Fitting a nanobody to a lysine-rich helical surface

A surface that mixes lysines with leucines poses a chemical problem. Its hydrocarbon needs covering, yet its charged and polar groups must keep water or find new partners. The site here, on a DUF86 domain-containing protein from the Parcubacteria group, is such a surface, formed mainly by helices near the two ends of the chain. Every effect described comes from a computed structure and its predicted interface, and none has been confirmed by experiment.

Target: MSFEKLFVLKKLNQLQDYIDELKDLLDKNSNKAILSNSGKMHIAERLLQLISDIMVDINQHFIKELNLKMVEDFQSTFYTLGDNNILQKKFAIKIAPVVGIRNRLVHRYEELDKKIFVEKLRDNYKDFYKYIKLINKYIKK

Starting nanobody: QVQLVESGGGLVQPGRSLRLSCAASGYIDRDFYTAWYRQAPGKQRELVASINYEGDGDYADSVKGRFTISRDNGKNTVYLQMNSLKPEDTAVYYCNVVGTSYWGQGTQVTVSS

Backbone model:
């Protein structure tokens, strides 16, 4: 074995916990309710950042431990996992843009369209659960 | 819906052994690991050991050589054999299907002189 399975399993549980918090927020609140309440909006923003950062941590772990092609940006870590069949290629392409949203939250907050952010979060958060499933399937090998 | 029930905890003296059981009611996706975590008062939950469906186990450094994870797929049960117990092993032990919301309620293990 050429990666630390327990590191990945710990990260998957942390990821699951944050996705569950996000799902709870979205289930209990309309998009309008989130957009009109700065506290709820900040929770959604922070949860996306945490979720994105954990997925990148997992991606980088595989890249390092499996000696995959090094990349300089967080989004390309998903493409590398797709190219190496750790993630399904089409799925890697679909989920990688979460890093662009994460980068706006951290570096260019003034450019964030909050309505689009909340809409995309509600429409796509189930992809984060699919990421967990695919990583579990890979490390089970 | 899967329910996990831990059993086998207790109060023991240092150097002794306990065997924990995690019985699952319902189907668990064979791609997923089952793991034991522990949480001592005021501490973060710590992953202790994990096992895949095929029975391959992995261990945290703090328990390697002392703890053994195993499973009986016919009984839908995962076990943690804990040997050479130390006071620092005192915690509530939880089983979990990793990457899911399926957690047991926990079983207390207390190791005191």
């Amino acid at each position: 074995m050429s990666f630390e399975k327990l590191f990945v399993l710990k990260k998957l549980n942390q990821l699951q916990d944050y996705i569950d918090e996000l799902k709870d927020l979205l289930d209990k609140n309309s998009n309008k309710a989130i957009l009109s309440n700065s506290g709820k909006m900040h929770i959604a923003e922070r949860l996306l950042q945490l979720i994105s950062d954990i997925m990148v941590d997992i991606n980088q772990h595989f890249i390092k431990e499996l000696n995959l092609k090094m990349v300089e940006d967080f989004q390309s870590t998903f493409y590398t996992l797709g190219d190496n069949n750790i993630l399904q290629k089409k799925f890697a392409i679909k989920i990688a843009p979460v890093v662009g949203i994460r980068n706006r939250l951290v570096h260019r907050y003034e450019e964030l369209d909050k309505k689009i952010f909340v809409e995309k979060l509600r429409d796509n958060y189930k992809d984060f659960y699919k990421y967990i499933k695919l990583i579990n399937k890979y490390i089970k090998k | 819906q899967v329910q996990l029930v831990e059993s086998g905890g207790g109060l023991v003296q240092p150097g002794r052994s306990l065997r924990l059981s995690c019985a699952a009611s319902g189907y668990i996706d064979r791609d997923f690991y089952t793991a034991w975590y522990r949480q001592a008062p005021g501490k973060q939950r710590e992953l202790v050991a994990s096992i895949n469906y095929e029975g391959d186990g992995d261990y945290a450094d703090s328990v390697k050589g002392r703890f053994t994870i195993s499973r009986d797929n016919g009984k839908n049960t995962v076990y943690l054999q804990m040997n050479s117990l130390k006071p620092e092993d005192t915690a509530v032990y939880y089983c979990n299907v990793v990457g899911t919301s399926y957690w047991g309620q926990g079983t207390q293990v207390t190791v005191s002189s």

Numbering runs sequentially along each chain, with no antibody scheme. At the start, the nanobody's CDR1 lies against target K133, K137 and K140, its framework and CDR2 meet target L6, and its CDR3 reaches target L9 and N13. Substitutions are always in the nanobody, and each mutant is compared with the template, the best design so far.

S101G, in CDR3, greatly improves predicted binding. The serine only grazes target Q16 and D20, and the glycine only grazes Q16, so no new contact explains the gain. Glycine may relieve crowding or allow a more favorable backbone shape. This mutant becomes the template.

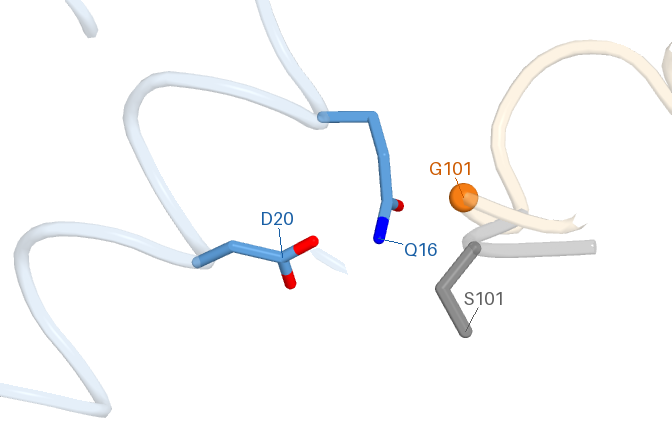
S101G beside target Q16 and D20, with the old side chain gray, the new one orange and target residues blue. Each close-up shows one of several predicted models, with close polar atoms joined by dashes; a bond that most other predictions lack is treated as absent in the text.

F32E, in CDR1, leaves predicted binding about the same. The phenylalanine rests against target K133 and N136, whereas the glutamate forms a salt bridge with K133. Meanwhile nanobody D29 and D31 lose their bridges to that lysine, and nanobody D58 loses its bridge to target K5. The new charge pair seems merely to replace others, and the template stays.

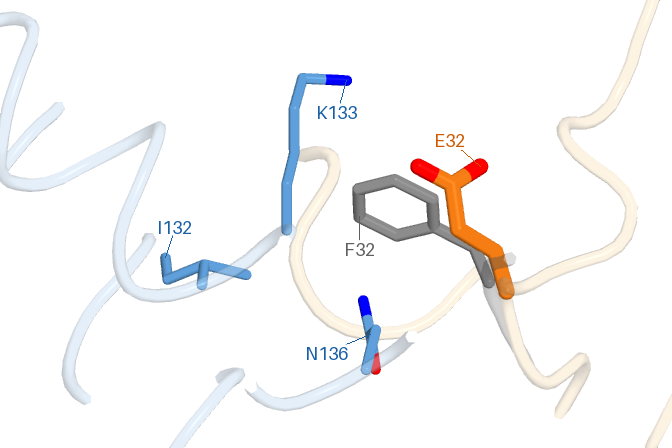
F32E with target I132, K133 and N136.

Combining D31N, S50R and V98I sharply reduces predicted binding, and the mutant has no reliable placement on the target. D31N removes the charge that pairs with target K133 and K140, S50R puts a long cation near target L6 and L9, and V98I enlarges a side chain lying against L9. Any of these could be responsible.

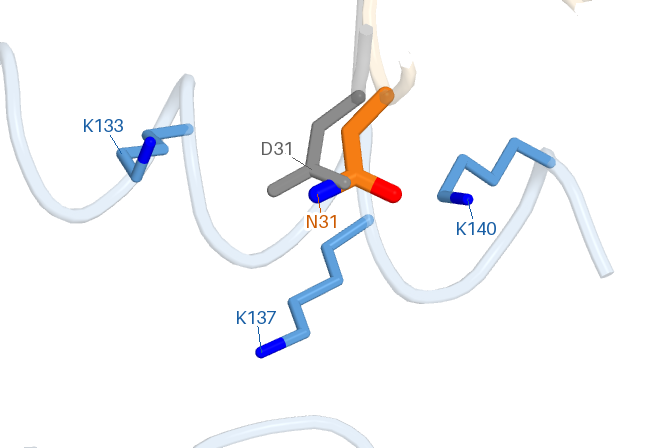
D31N with target K133, K137 and K140, the mutant overlaid on the template's pose.

With R30W, S50N and G101N, the modelled interaction gets much weaker. The original residues only skim the target, at K140, at L6 and L9, and at Q16 respectively. No trustworthy pose emerges to show what the replacements do, but light contact evidently does not guarantee freedom to substitute.

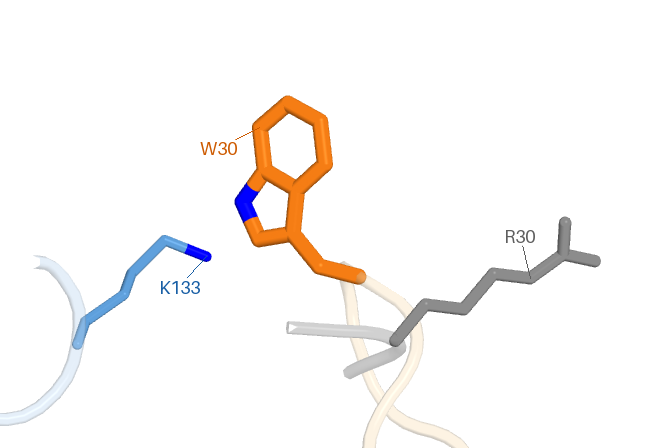
R30W near target K133, the mutant overlaid on the template's pose.

V98T alone, in CDR3, causes a large drop in predicted binding. Threonine still sits against target L9, as valine does, though framework L47 loses its contact with target K10. The two side chains have nearly the same shape, so the likely cost is placing a hydroxyl where a methyl meets the leucine.

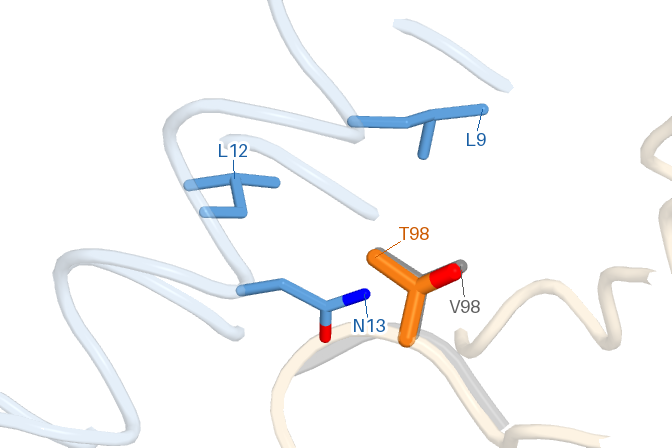
V98T with target L9, L12 and N13.

R30K, Y33H and Y59P together improve predicted binding. Nanobody positions 30 and 59 stay in glancing contact with target K140 and L6. At CDR1 position 33, histidine keeps the tyrosine's packing against target L9, I139 and K140, but gives up the K5 contacts and the hydrogen bond to the I139 backbone, bonding to N136 instead. Nanobody D31 and D58 lose their packing on target K140 and L6. The histidine changes contacts most visibly, but credit cannot be divided, and all three substitutions enter the template.

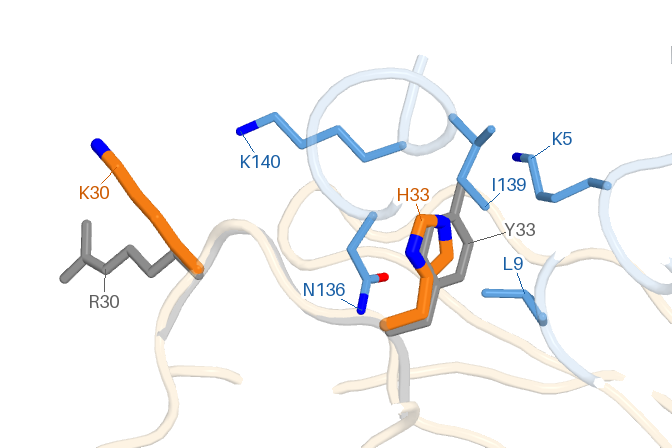
Y33H and R30K with target K5, L9, N136, I139 and K140.

The mutant carrying F32P, D56E and N96Y has a far weaker modelled interaction, in a different pose. Proline loses the phenylalanine's contacts with target K133 and N136, and position 56, formerly just within reach of target K140, has no lasting partner. CDR3 position 96 exchanges its hydrogen bond to target N13 for bonding and packing with target E21. These contacts reflect a shifted nanobody and single out no one cause.

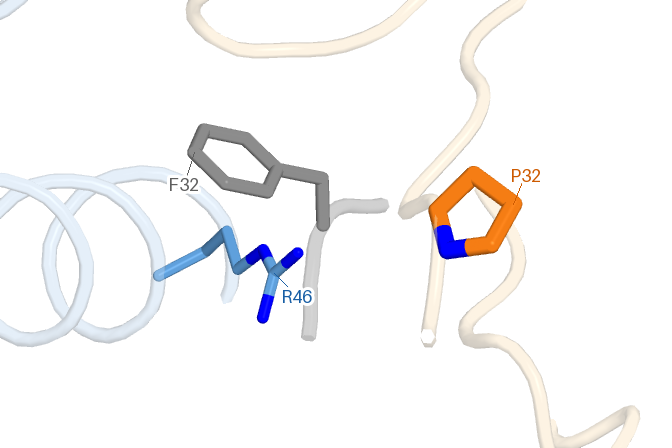
F32P and target R46, with the template overlaid on the new pose.

G99Y, in CDR3, reduces predicted binding severely and leaves the pose uncertain. The glycine hydrogen-bonds to target N13 through its backbone, which brings the loop close to the helix. A tyrosine ring probably cannot fit without disturbing that approach.

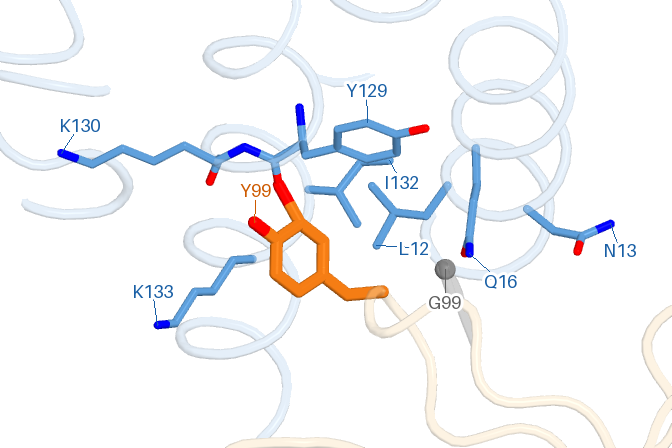
G99Y among target L12, N13, Q16, Y129, I132 and K133.

D31E, in CDR1, makes the modelled interaction weaker. Aspartate forms salt bridges with target K133 and K140 and lies against K137, while glutamate retains only the K137 contact. Since the charge is the same, the extra methylene apparently carries the carboxylate out of position.

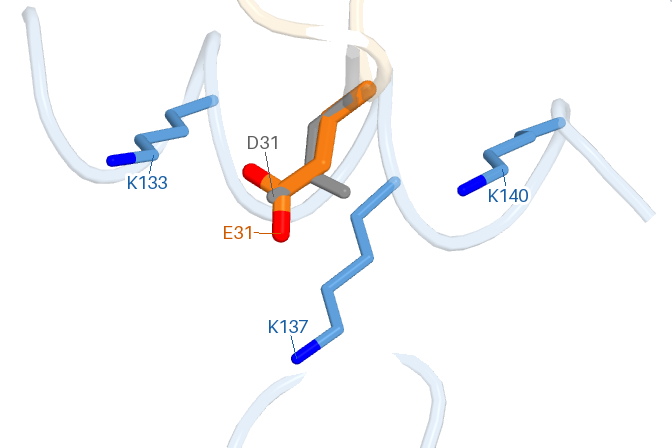
D31E with target K133, K137 and K140.

Predicted binding falls steeply with D29R, D31W and N96Y, and no dependable pose is found. The two aspartates pair with target K133, D31 also with K140, and the asparagine hydrogen-bonds to target N13. Facing lysines with an arginine and a tryptophan plausibly spoils the charge match, though the bulk of tyrosine at 96 may contribute too.

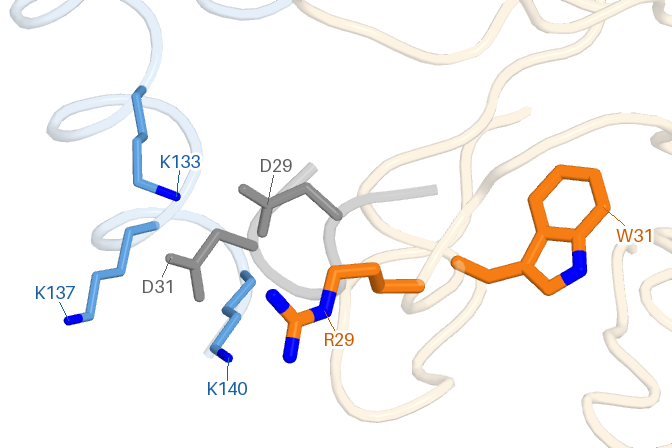
D31W and D29R with target K133, K137 and K140, the mutant overlaid on the template's pose.

D29S, K30V and V98T also give much lower predicted binding, without a settled pose. The mutant removes an acid paired with target K133, shortens a residue at the fringe of target K140, and makes the contact with target L9 more polar. V98T is costly alone on an earlier template and may suffice here, so little can be said of the other two.

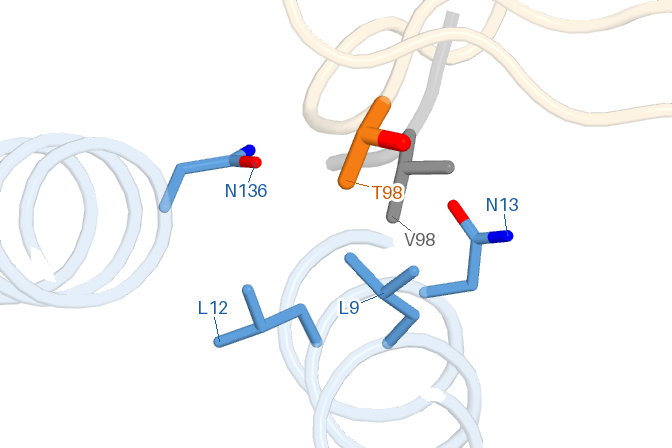
V98T with target L9, L12, N13 and N136, the mutant overlaid on the template's pose.

F32E, now on the template containing K30, H33 and P59, improves predicted binding. The phenylalanine's packing on target K133 and N136 gives way to a faint contact with N136, and the glutamate makes no salt bridge. Nanobody H33 trades its hydrogen bonds to target N136 for a hydrogen bond and packing with target K5. Nanobody D31 regains packing on target K140, while D29 loses its bridge to target K133. The benefit therefore seems indirect, perhaps a resettling of CDR1, and shows that a neutral substitution can help in a new background. E32 is carried forward.

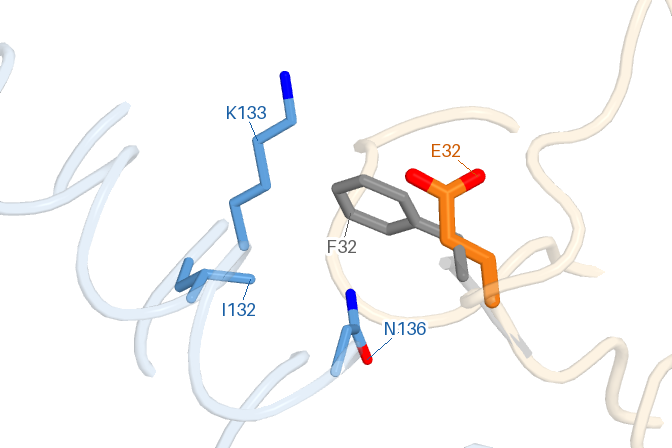
F32E with target I132, K133 and N136.

With H33Y, E54D and V98I, predicted binding is greatly reduced. Tyrosine covers the same target residues as histidine, but hydrogen-bonds to the backbone of I139 and K140 in place of K5. Isoleucine extends its packing from target L9 to L12 and N13, while losing the valine's backbone hydrogen bond to N136. Position 54 stays clear of the target, and nanobody D58 loses contact with target L6. The larger residues may push the partners out of register, although neither is tested alone.

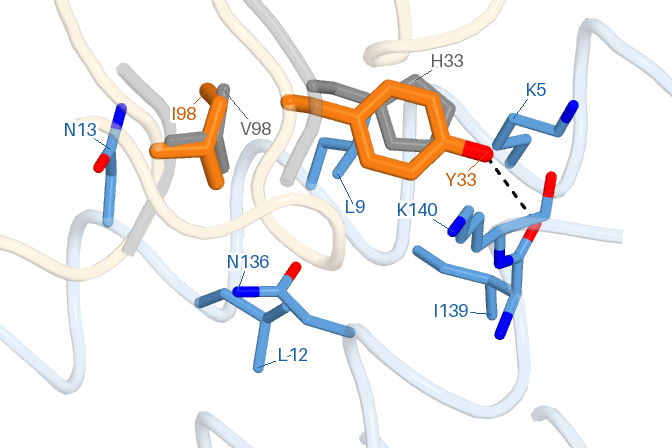
H33Y and V98I with target K5, L9, L12, N13, N136, I139 and K140.

G101R weakens the modelled interaction greatly. Where glycine scarcely meets target Q16 and D20, arginine forms a salt bridge with D20 but also comes close to the like charge of target K23. Repulsion may offset the bridge. Given that glycine also outperforms serine, the broader inference is that this position favors having no side chain.

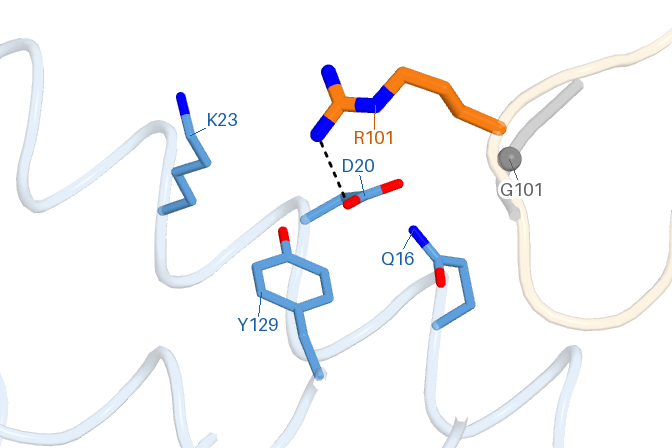
G101R with target Q16, D20, K23 and Y129.

S50R, N52T and G99S bring a large loss of predicted binding and no credible pose. In the template, S50 lies at the edge of target L6 and L9, CDR2 residue N52 hydrogen-bonds to the backbone of target K140, and G99 bonds to target N13. Crowding at 99 would agree with the tyrosine result, but the other substitutions are equally possible causes.

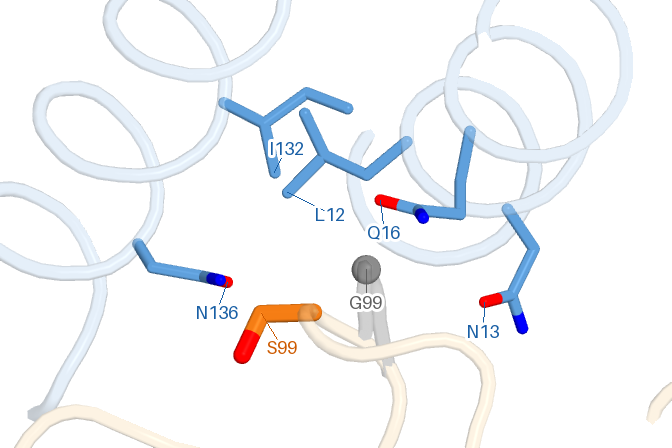
G99S with target L12, N13, Q16, I132 and N136, the mutant overlaid on the template's pose.

N96S leaves predicted binding essentially unchanged. Serine preserves the asparagine's hydrogen bond to target N13, and nanobody V98 gains some packing against the same residue. Either small polar side chain appears adequate, and the template keeps N96.

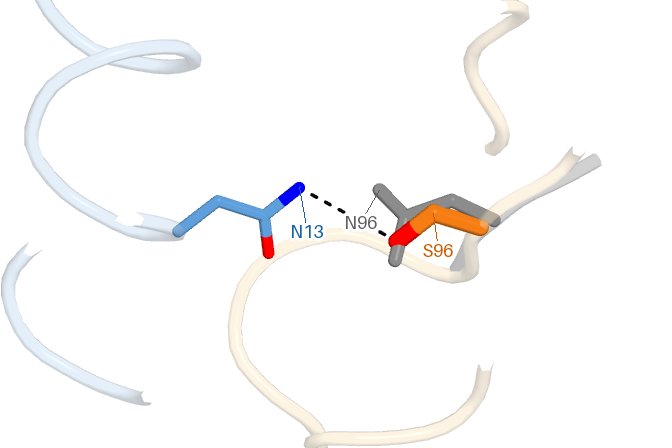
N96S with target N13.

For D31E, D58N and G101T, the modelled interaction is far weaker and the pose unresolved. The substitutions lengthen the acid paired with target K140, neutralize a CDR2 residue resting on target L6, and add a branched side chain beside target Q16 and D20. The first and third run against preferences seen in single mutants, while the effect of D58N remains unknown.

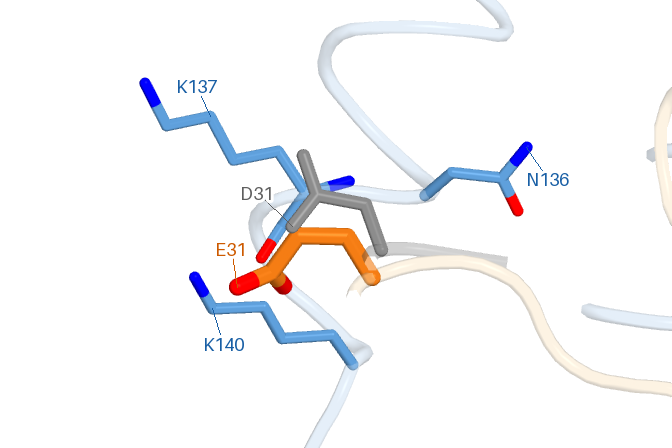
D31E with target N136, K137 and K140, the mutant overlaid on the template's pose.

The best design carries R30K, F32E, Y33H, Y59P and S101G. Its predicted binding is much stronger than that of the starting nanobody, and its interface is modelled with confidence.

Best design: QVQLVESGGGLVQPGRSLRLSCAASGYIDKDEHTAWYRQAPGKQRELVASINYEGDGDPADSVKGRFTISRDNGKNTVYLQMNSLKPEDTAVYYCNVVGTGYWGQGTQVTVSS

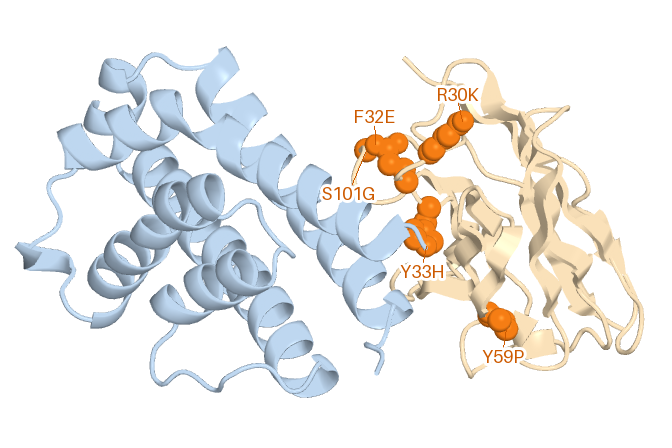
The final complex, with the target pale blue, the nanobody pale orange and side chains that differ from the start as orange spheres.

The predictions favor a nanobody that approaches this target closely with compact side chains. In CDR3, they favor nonpolar valine at 98 against target L9, glycine at 99 and 101, and asparagine or serine at 96 to hydrogen-bond with target N13. In CDR1, they favor aspartate at 31 against target K137 and K140. The best design pairs glutamate at 32 with histidine at 33, whose ring lies against target K5, L9, I139 and K140, though histidine's own contribution is not isolated. Supporting contacts come from nanobody Y37 bonding to target N13, L47 covering target L6 and K10, N52 bonding to the target K140 backbone, and D58 resting on target L6.

The predictions argue against a hydroxyl at 98, bulk at 99 or 101, and a longer acid at 31. Arginine at 50 and tyrosine at 96 are suspect, but appear only alongside other substitutions. A new salt bridge is not enough to improve predicted binding on this charged surface, where the fit of the neighboring residues appears to matter more.